# Mutating a minibinder against a sugar isomerase

The target is a sugar isomerase from Amycolatopsis orientalis.

Target sequence: MTQAKRVAKPWGEERWLVPEGSPFGFKMIVVRKGNRTSLQYHEEKEEANLVLRGEGRLIFAETPNAPRAAYPLAPGDIVRVVPGQVHRIEATADIVLIEVSTPELDDVIRLEDDTGRKHGRIQQEHHD

Starting binder: METERERERERLRERRLDRIEEMAQRLAEIALESGGSFDVFLELFMRIARELVELERELEEEEEEEEEEEEEERRR

Backbone model:
């Protein structure tokens, strides 16, 4: 069996299900209970995330300067994000997401990050 | 005793994640072989999303049943 590329994150992990350079991105994302992803947006990347398991909330704003709101997340919910929309996943139980996206996998602008990470790819998270 | 139970729960979770990864990779392989774009694959993904969620629900129910059986065994 072929194993996905695993990318360690301070809040959990990603498993990249297609090779880099593919015409789309496809990932499995695990956010550990009590953790959250960065508050971020994309300049070109568009994505959809299906909640497969767990529970949490989506922090969302239409633009970086717009008011932020929180929405509950439960299995079956789908989060669509287009360029410019600010989003963050907060896990109240271990949450598993499946993400399909356009292929701009380094396209991330972090507005807030619990560990102080900057924009784009964080090389230390990519091992092998 | 509690350490062993914790290890078993983690093994079950990892197995579930591995099975889901395998299914999702197979779906991605089909999409890549057909020359699919993001828009085409997203539409396919949305069509099967319910089945993926139901698989996770079934696995969750199995995990809960196993935990109940383990708790009963500890009480005896």
């Amino acid at each position: 069996m072929t194993q996905a590329k695993r990318v360690a994150k301070p809040w959990g992990e990603e498993r990249w299900l297609v090779p880099e350079g593919s015409p789309f991105g496809f990932k499995m994302i695990v956010v550990r209970k009590g953790n959250r992803t960065s508050l971020q947006y994309h300049e070109e990347k568009e994505e959809a995330n299906l909640v497969l398991r767990g529970e949490g909330r989506l922090i969302f704003a239409e633009t970086p300067n717009a008011p932020r709101a929180a929405y509950p997340l439960a299995p079956g919910d789908i989060v669509r994000v287009v360029p410019g929309q600010v989003h963050r996943i907060e896990a109240t139980a271990d949450i598993v997401l499946i993400e399909v996206s356009t292929p701009e996998l380094d396209d991330v602008i972090r507005l807030e990050d619990d560990t102080g990470r900057k924009h784009g790819r964080i090389q230390q998270e990519h091992h092998d | 005793m509690e350490t062993e139970r914790e290890r078993e729960r983690e093994r079950l979770r990892e197995r579930r994640l591995d099975r889901i990864e395998e299914m999702a990779q197979r779906l991605a392989e089909i999409a890549l072989e057909s020359g699919g774009s993001f828009d085409v694959f997203l539409e396919l993904f949305m069509r099967i999303a319910r089945e993926l969620v139901e698989l996770e629900r079934e696995l969750e129910e199995e995990e809960e049943e196993e935990e109940e059986e383990e708790e009963e065994e500890r009480r005896r």

Every structure and outcome here is predicted, and none comes from measurement.

## Ile for Glu21, Thr for Gln25, Val for Leu42

Our starting binder is the template, the design to beat. We begin with isoleucine in place of its Glu21, threonine in place of Gln25 and valine in place of Leu42. Glu21 forms a salt bridge with target Arg15 and hydrogen-bonds to the Ala4 backbone. Gln25 touches target Leu17, and Leu42 grazes Ala48, Arg80 and Val100.

This mutant is predicted to bind much more weakly. Ile21 reaches target Leu17 and Met28, but that probably cannot repay the lost polar bonds. Thr25 makes only faint contact, and Val42 touches target Ala48.

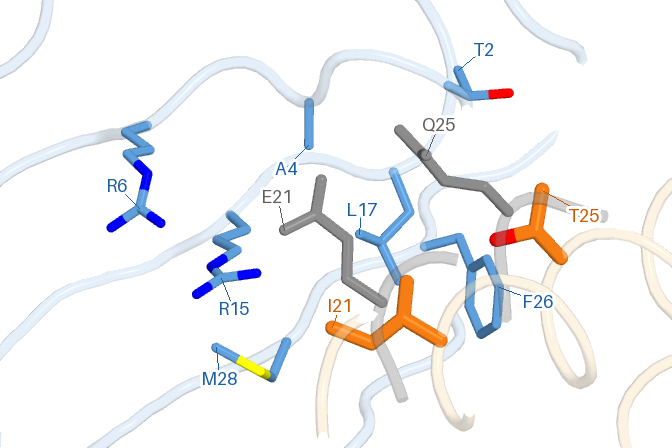
Ile21 and Thr25 near target Ala4, Arg15 and Leu17, with old side chains gray, new ones orange and target residues blue. Dashes in these pictures mark polar contacts in a single prediction; the discussion ignores those that don't recur across predictions.

## Phe for Leu17, Ile for Glu56

Now take phenylalanine in place of Leu17, which touches target Met28 and Val30, and isoleucine in place of Glu56, which lies against target Leu52 and Arg53.

Predicted binding is reduced. Both keep their partners and Phe17 adds target Val96, so the contacts offer no clear explanation.

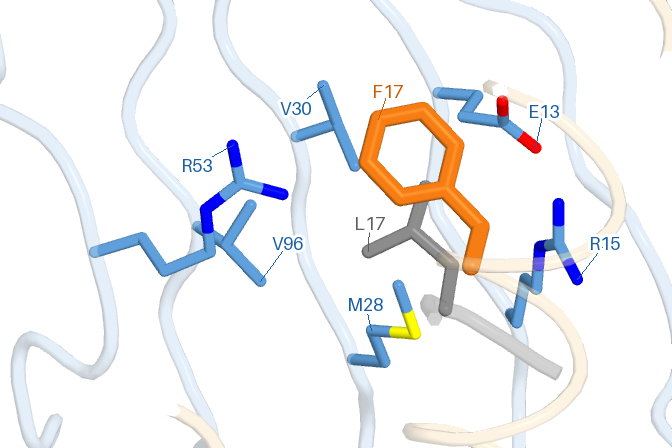
Phe17 with target Met28, Val30 and Val96.

## Asn for Arg16, His for Glu21, Phe for Leu52

Here we have asparagine in place of Arg16, histidine in place of Glu21 and phenylalanine in place of Leu52. The originals sit by target Arg53, Arg15 and Leu50, respectively.

The mutant is a poorer predicted binder. It shifts position, and His21 meets target Met1 and Leu17, while Asn16 and Phe52 only skim target Leu52. Binder residues 14, 18 and 21 all lose salt bridges, a plausible cost.

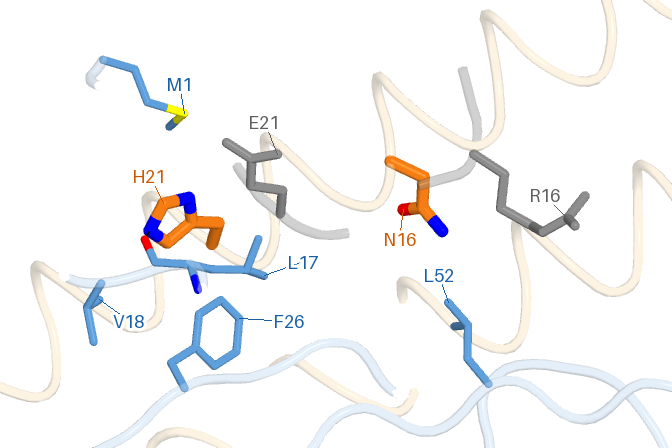
His21 and Asn16 near target Met1, Leu17 and Leu52, with the old binder laid onto the new pose.

## Trp for Asp18, Tyr for Phe45

Consider tryptophan in place of Asp18 and tyrosine in place of Phe45. Asp18 pairs with target Arg6 and Arg15, while Phe45 rests on the strand residues Phe26, Leu50, Ile98 and Val100.

The pair is predicted to be deleterious. Tyr45 keeps those contacts and hydrogen-bonds to the target backbone at Leu50 and Ile98. Trp18 forfeits both salt bridges, which may outweigh that gain, although burying a hydroxyl can also be costly.

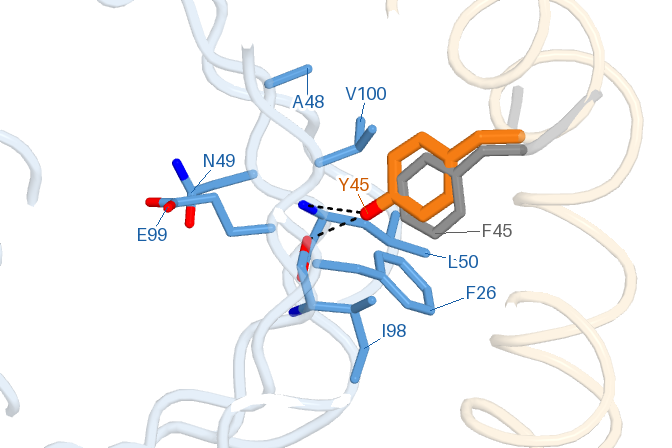
Tyr45 among target Phe26, Leu50, Ile98 and Val100.

## Val for Ile20, Asp for Glu63

Next comes valine in place of Ile20, which touches target Met28 and Leu52, and aspartate in place of Glu63, which has no steady partner.

Predicted binding is essentially unchanged, and the template stays. Val20 keeps only target Met28, so its reach to Leu52 seems dispensable.

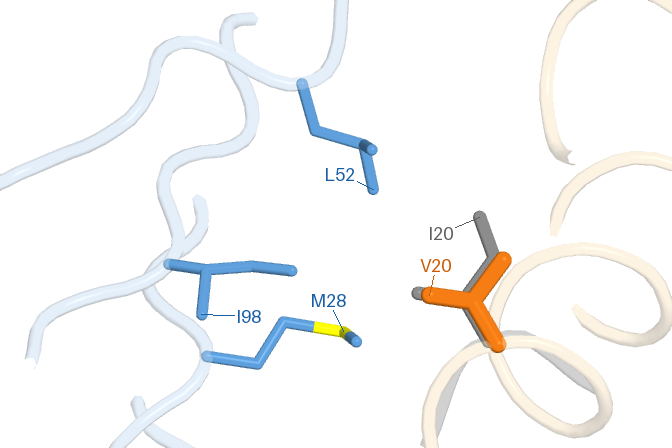
Val20 near target Met28, Leu52 and Ile98.

## Leu for Ala24, Arg for Glu33, Leu for Val53

This mutant has leucine in place of Ala24, arginine in place of Glu33 and leucine in place of Val53. Ala24 touches target Phe26, Glu33 has no steady contact, and Val53 meets target Leu50, Leu52 and Pro75.

It is predicted to bind more tightly and becomes the template, with all three mutations. Leu24 spans target Leu17, Phe26 and Ile98, and Leu53 trades Leu50 for Gly76. The larger side chains probably cover the hydrophobic surface better, though we cannot credit either alone.

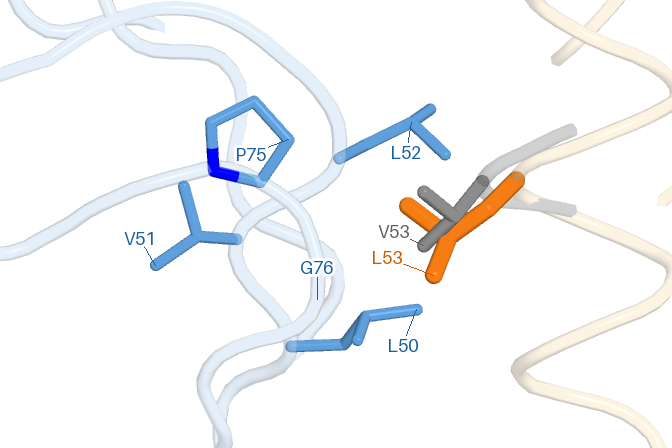
Leu53 beside target Leu52, Pro75 and Gly76.

## Thr for Arg13, Phe for Gln25

We try threonine in place of Arg13 and phenylalanine in place of Gln25. In this template, Arg13 pairs with target Asp94, near Arg32. Gln25 touches target Met1 and Leu17 and hydrogen-bonds to the Thr2 backbone.

The result is predicted to bind worse. Phe25 spreads across the target's N-terminal residues and Leu17 but gives up the hydrogen bond, and Thr13 loses contact. Either mutation could be responsible.

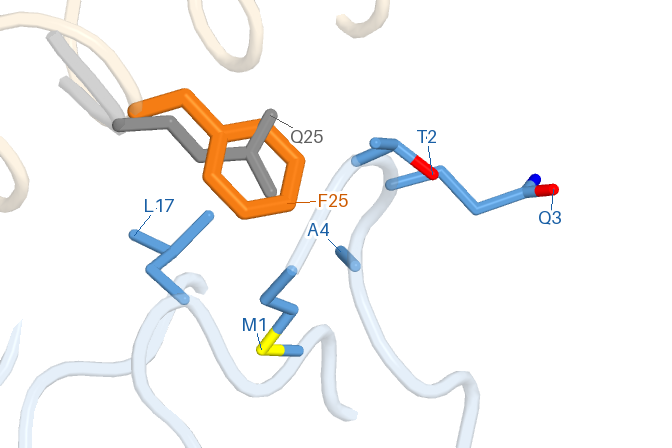
Phe25 with target Met1 through Ala4 and Leu17.

## Leu for Arg13, Arg for Phe41

What about leucine in place of Arg13, the partner of target Asp94, with arginine in place of Phe41, which nestles against target Phe24, Phe26 and Val100?

Predicted binding is sharply reduced. Leu13 has no steady partner, and Arg41 retains only target Phe24. A charge is probably ill suited to this hydrophobic patch.

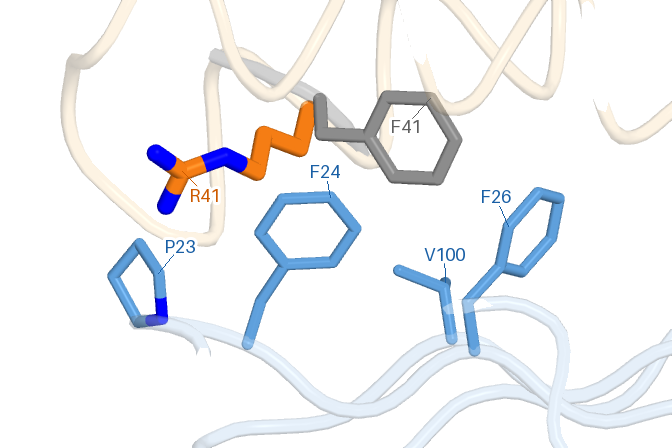
Arg41 near target Phe24, Phe26 and Val100.

## Trp for Arg16, Tyr for Leu53

Now we put tryptophan in place of Arg16, which lies against the like-charged target Arg53, and tyrosine in place of Leu53, which touches target Leu52, Pro75 and Gly76.

This is a poorer predicted binder. Trp16 stays against target Arg53, but Tyr53 keeps only Pro75, suggesting an awkward fit for the ring. Binder Glu60 also loses its salt bridge to target Arg53.

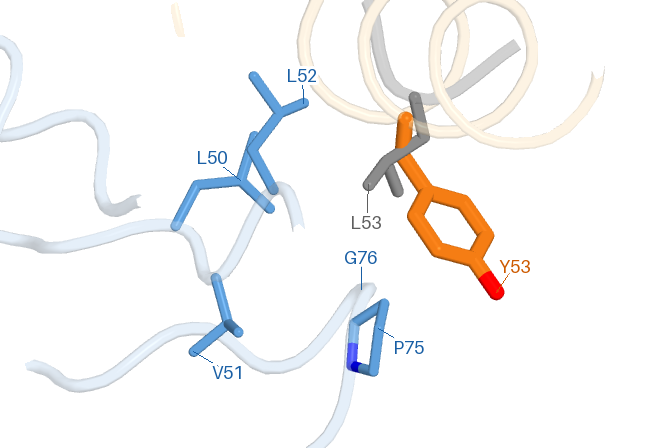
Tyr53 near target Leu52, Pro75 and Gly76.

## Tyr for Phe41, Leu for Phe45

Take tyrosine in place of Phe41 and leucine in place of Phe45. Both original rings contact target Phe26 and Val100.

The combination is predicted to be strongly deleterious. Tyr41 holds only target Phe24, while Leu45 keeps Leu50, Ile98 and Val100. Neither reaches target Phe26, and losing that aromatic packing is the likely cause.

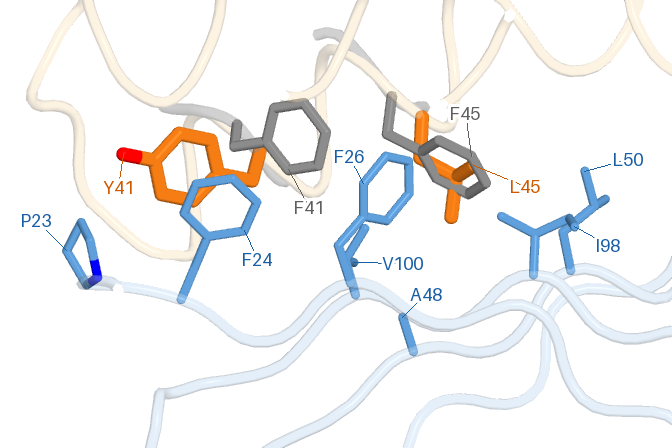
Tyr41 and Leu45 around target Phe24, Phe26, Leu50 and Val100.

## Arg for Glu10, Lys for Arg26, Ala for Leu32

Here we use arginine in place of Glu10, lysine in place of Arg26 and alanine in place of Leu32. Glu10 grazes target Arg32, Arg26 grazes Met1, and Leu32 rests on the loop residues Pro23 and Phe24.

The mutant is predicted to bind more weakly. Lys26 touches target Met1, Arg10 has no steady partner, and Ala32 scarcely reaches Phe24. Alanine may be too short to cover this loop.

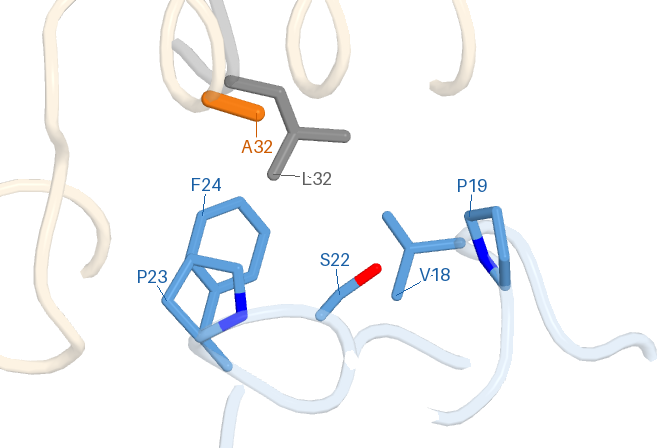
Ala32 near target Val18, Pro23 and Phe24.

## Tyr for Arg26, Asp for Glu56

Next is tyrosine in place of Arg26, which brushes target Met1, and aspartate in place of Glu56, which touches target Leu52 and now forms a salt bridge with Arg53.

The pair is predicted to be neutral, so we keep the template. Both retain their contacts. The salt bridges of binder Arg13 and Glu60 disappear, suggesting that neither is essential.

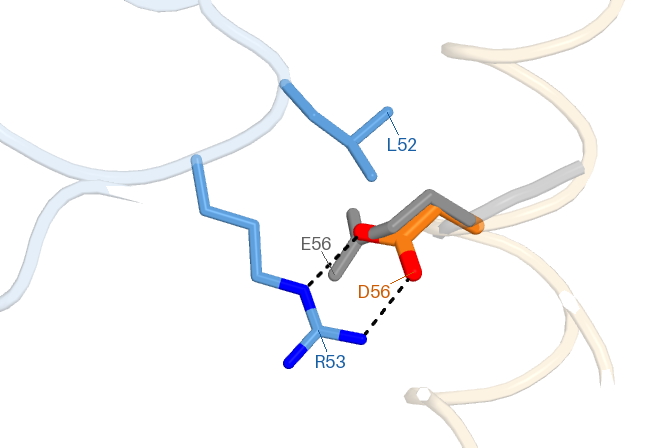
Asp56 with target Leu52 and Arg53.

## Leu for Gly36, His for Ile48

We turn to leucine in place of Gly36, in the loop between the binder's helices, and histidine in place of Ile48. Gly36 skims target Pro23 and Phe24, and Ile48 has no steady contact.

Predicted binding stays about the same, and neither is kept. They add no contacts, as we might expect of peripheral positions.

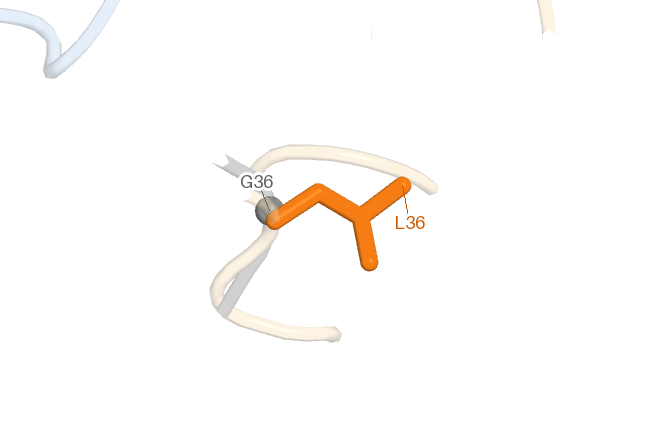
Leu36, with no target residue close enough to draw.

## Gly for Ala31, Ala for Glu56

This time we have glycine in place of Ala31, which touches target Phe24, and alanine in place of Glu56, the salt-bridge partner of target Arg53.

The mutations are predicted to be beneficial, and both enter the template. Gly31 hardly reaches target Phe24, while Ala56 still touches Leu52 and Arg53, without the bridge. Binder Leu42 gains contact with target Ala48. Smaller residues might let the helices settle differently, but the contacts do not establish why this helps.

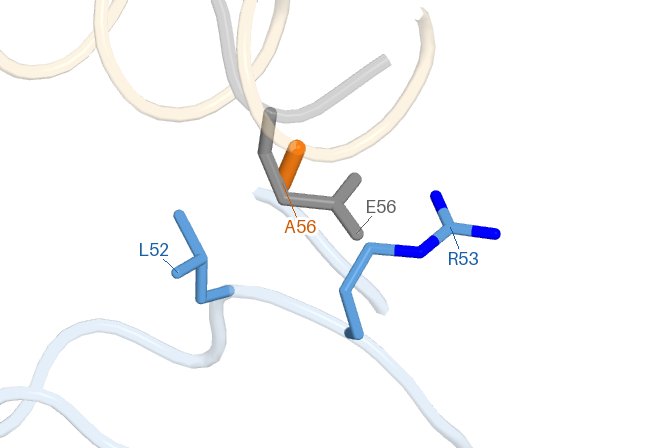
Ala56 beside target Leu52 and Arg53.

## Leu for Gly36, Asp for Ala56

On this template we try leucine in place of Gly36, at the fringe of target Pro23 and Phe24, and aspartate in place of Ala56, beside target Leu52 and Arg53.

Predicted binding is about unchanged, so the template stands. Leu36 remains peripheral, and Asp56 restores the bridge to target Arg53. Such a bridge may only just repay the cost of displacing water from its charges.

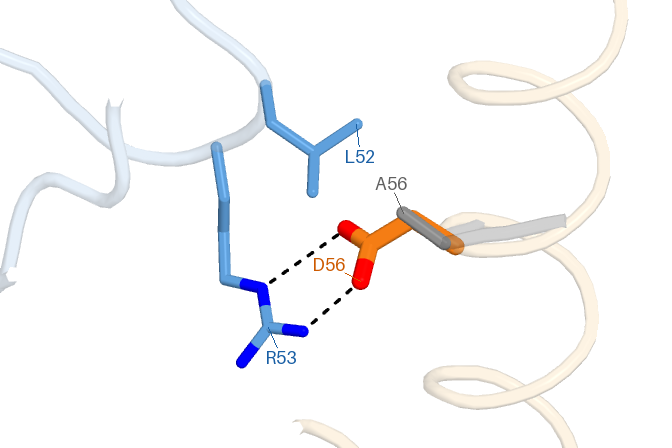
Asp56 against target Leu52 and Arg53.

## Phe for Gln25, Gly for Ser37

Now consider phenylalanine in place of Gln25, which hydrogen-bonds to the backbone of target Thr2, and glycine in place of Ser37, which brushes target Phe24.

This mutant is a better predicted binder and takes over as template. Phe25 covers target Met1, Gln3, Ala4 and Leu17, Gly37 stays peripheral, and binder Leu24 gains target Met28. The added packing may help, but Phe25 fared worse alongside Thr13 on an earlier template, so its value may depend on context.

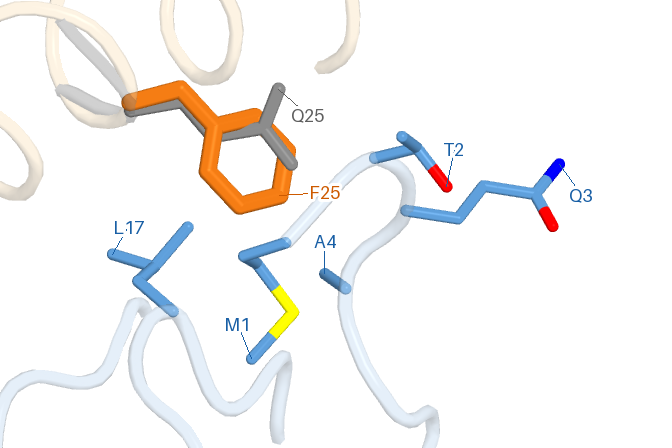
Phe25 against target Met1, Gln3, Ala4 and Leu17.

## Trp for Leu32, Leu for Arg57

Here is tryptophan in place of Leu32, which now touches target Val18 and Phe24, and leucine in place of Arg57, which grazes target Arg53.

The mutant is predicted to bind far worse. Leu57 meets target Arg53, and Trp32 switches to Ser22 and Pro23. Binder Leu24 and Leu53 also lose contacts, so the bulky ring may disturb the fit more widely.

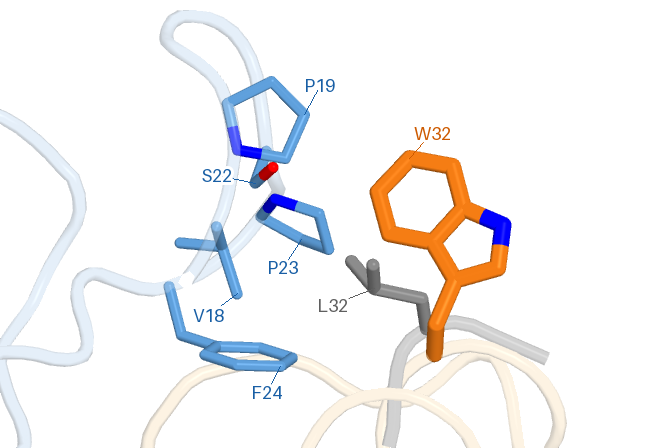
Trp32 along the target loop from Val18 to Phe24.

## Ile for Leu17, Trp for Phe38, Lys for Leu52

We put isoleucine in place of Leu17, tryptophan in place of Phe38 and lysine in place of Leu52. Leu17 touches target Arg15, Met28 and Val96, Phe38 meets Glu46 and Val100 through Thr102, and binder Leu52 contacts target Leu52.

Predicted binding is greatly reduced. Trp38 adds target Phe24, but Ile17 keeps only Met28 and Lys52 loses contact. Thinner hydrophobic packing is a plausible reason.

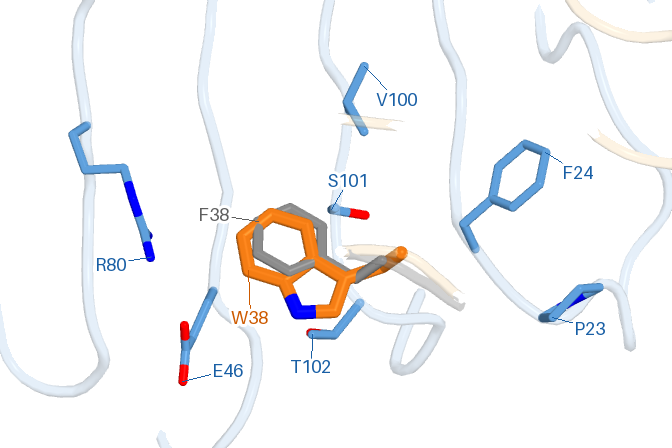
Trp38 with target Phe24, Glu46, Val100, Ser101 and Thr102.

## What the predictions favor

The best design carries Leu24, Phe25, Gly31, Arg33, Gly37, Leu53 and Ala56. It is predicted to bind far better than the start, with a confidently modelled interface.

Its sequence: METERERERERLRERRLDRIEEMLFRLAEIGLRSGGGFDVFLELFMRIARELLELARELEEEEEEEEEEEEEERRR

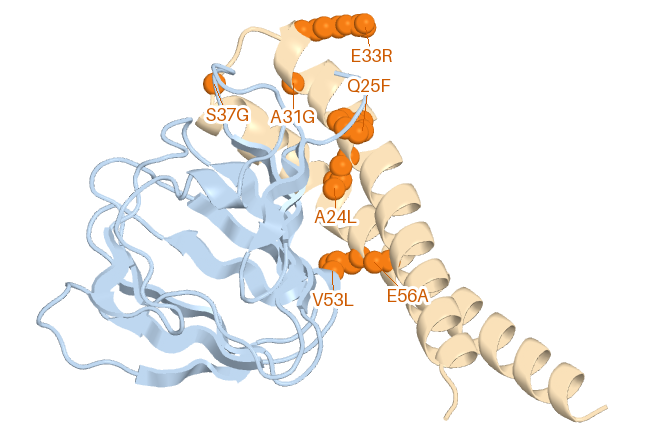
The final complex, with the target pale blue, the binder pale orange and side chains that differ from the start as orange spheres.

Since the mutations came in groups, our advice on single positions is inference. The predictions favor a hydrophobic center, with binder Phe41 and Phe45 over target Phe26 and Val100, and Phe38 alongside. Around it they favor leucines: at 17 and 24 near target Met28, at 32 against the Phe24 loop, and at 52 and 53 by target Leu52. Phenylalanine at 25 can cover the target's N-terminus.

At the edge, they favor keeping binder Glu14, Asp18 and Glu21 acidic, facing target Arg6 and Arg15, whereas position 56 needs no charge. They disfavor charged or hydroxyl-bearing residues at 41, a much smaller or larger residue at 32, aromatic rings at 52 or 53, and trading the acids at 18 or 21 for hydrophobic bulk.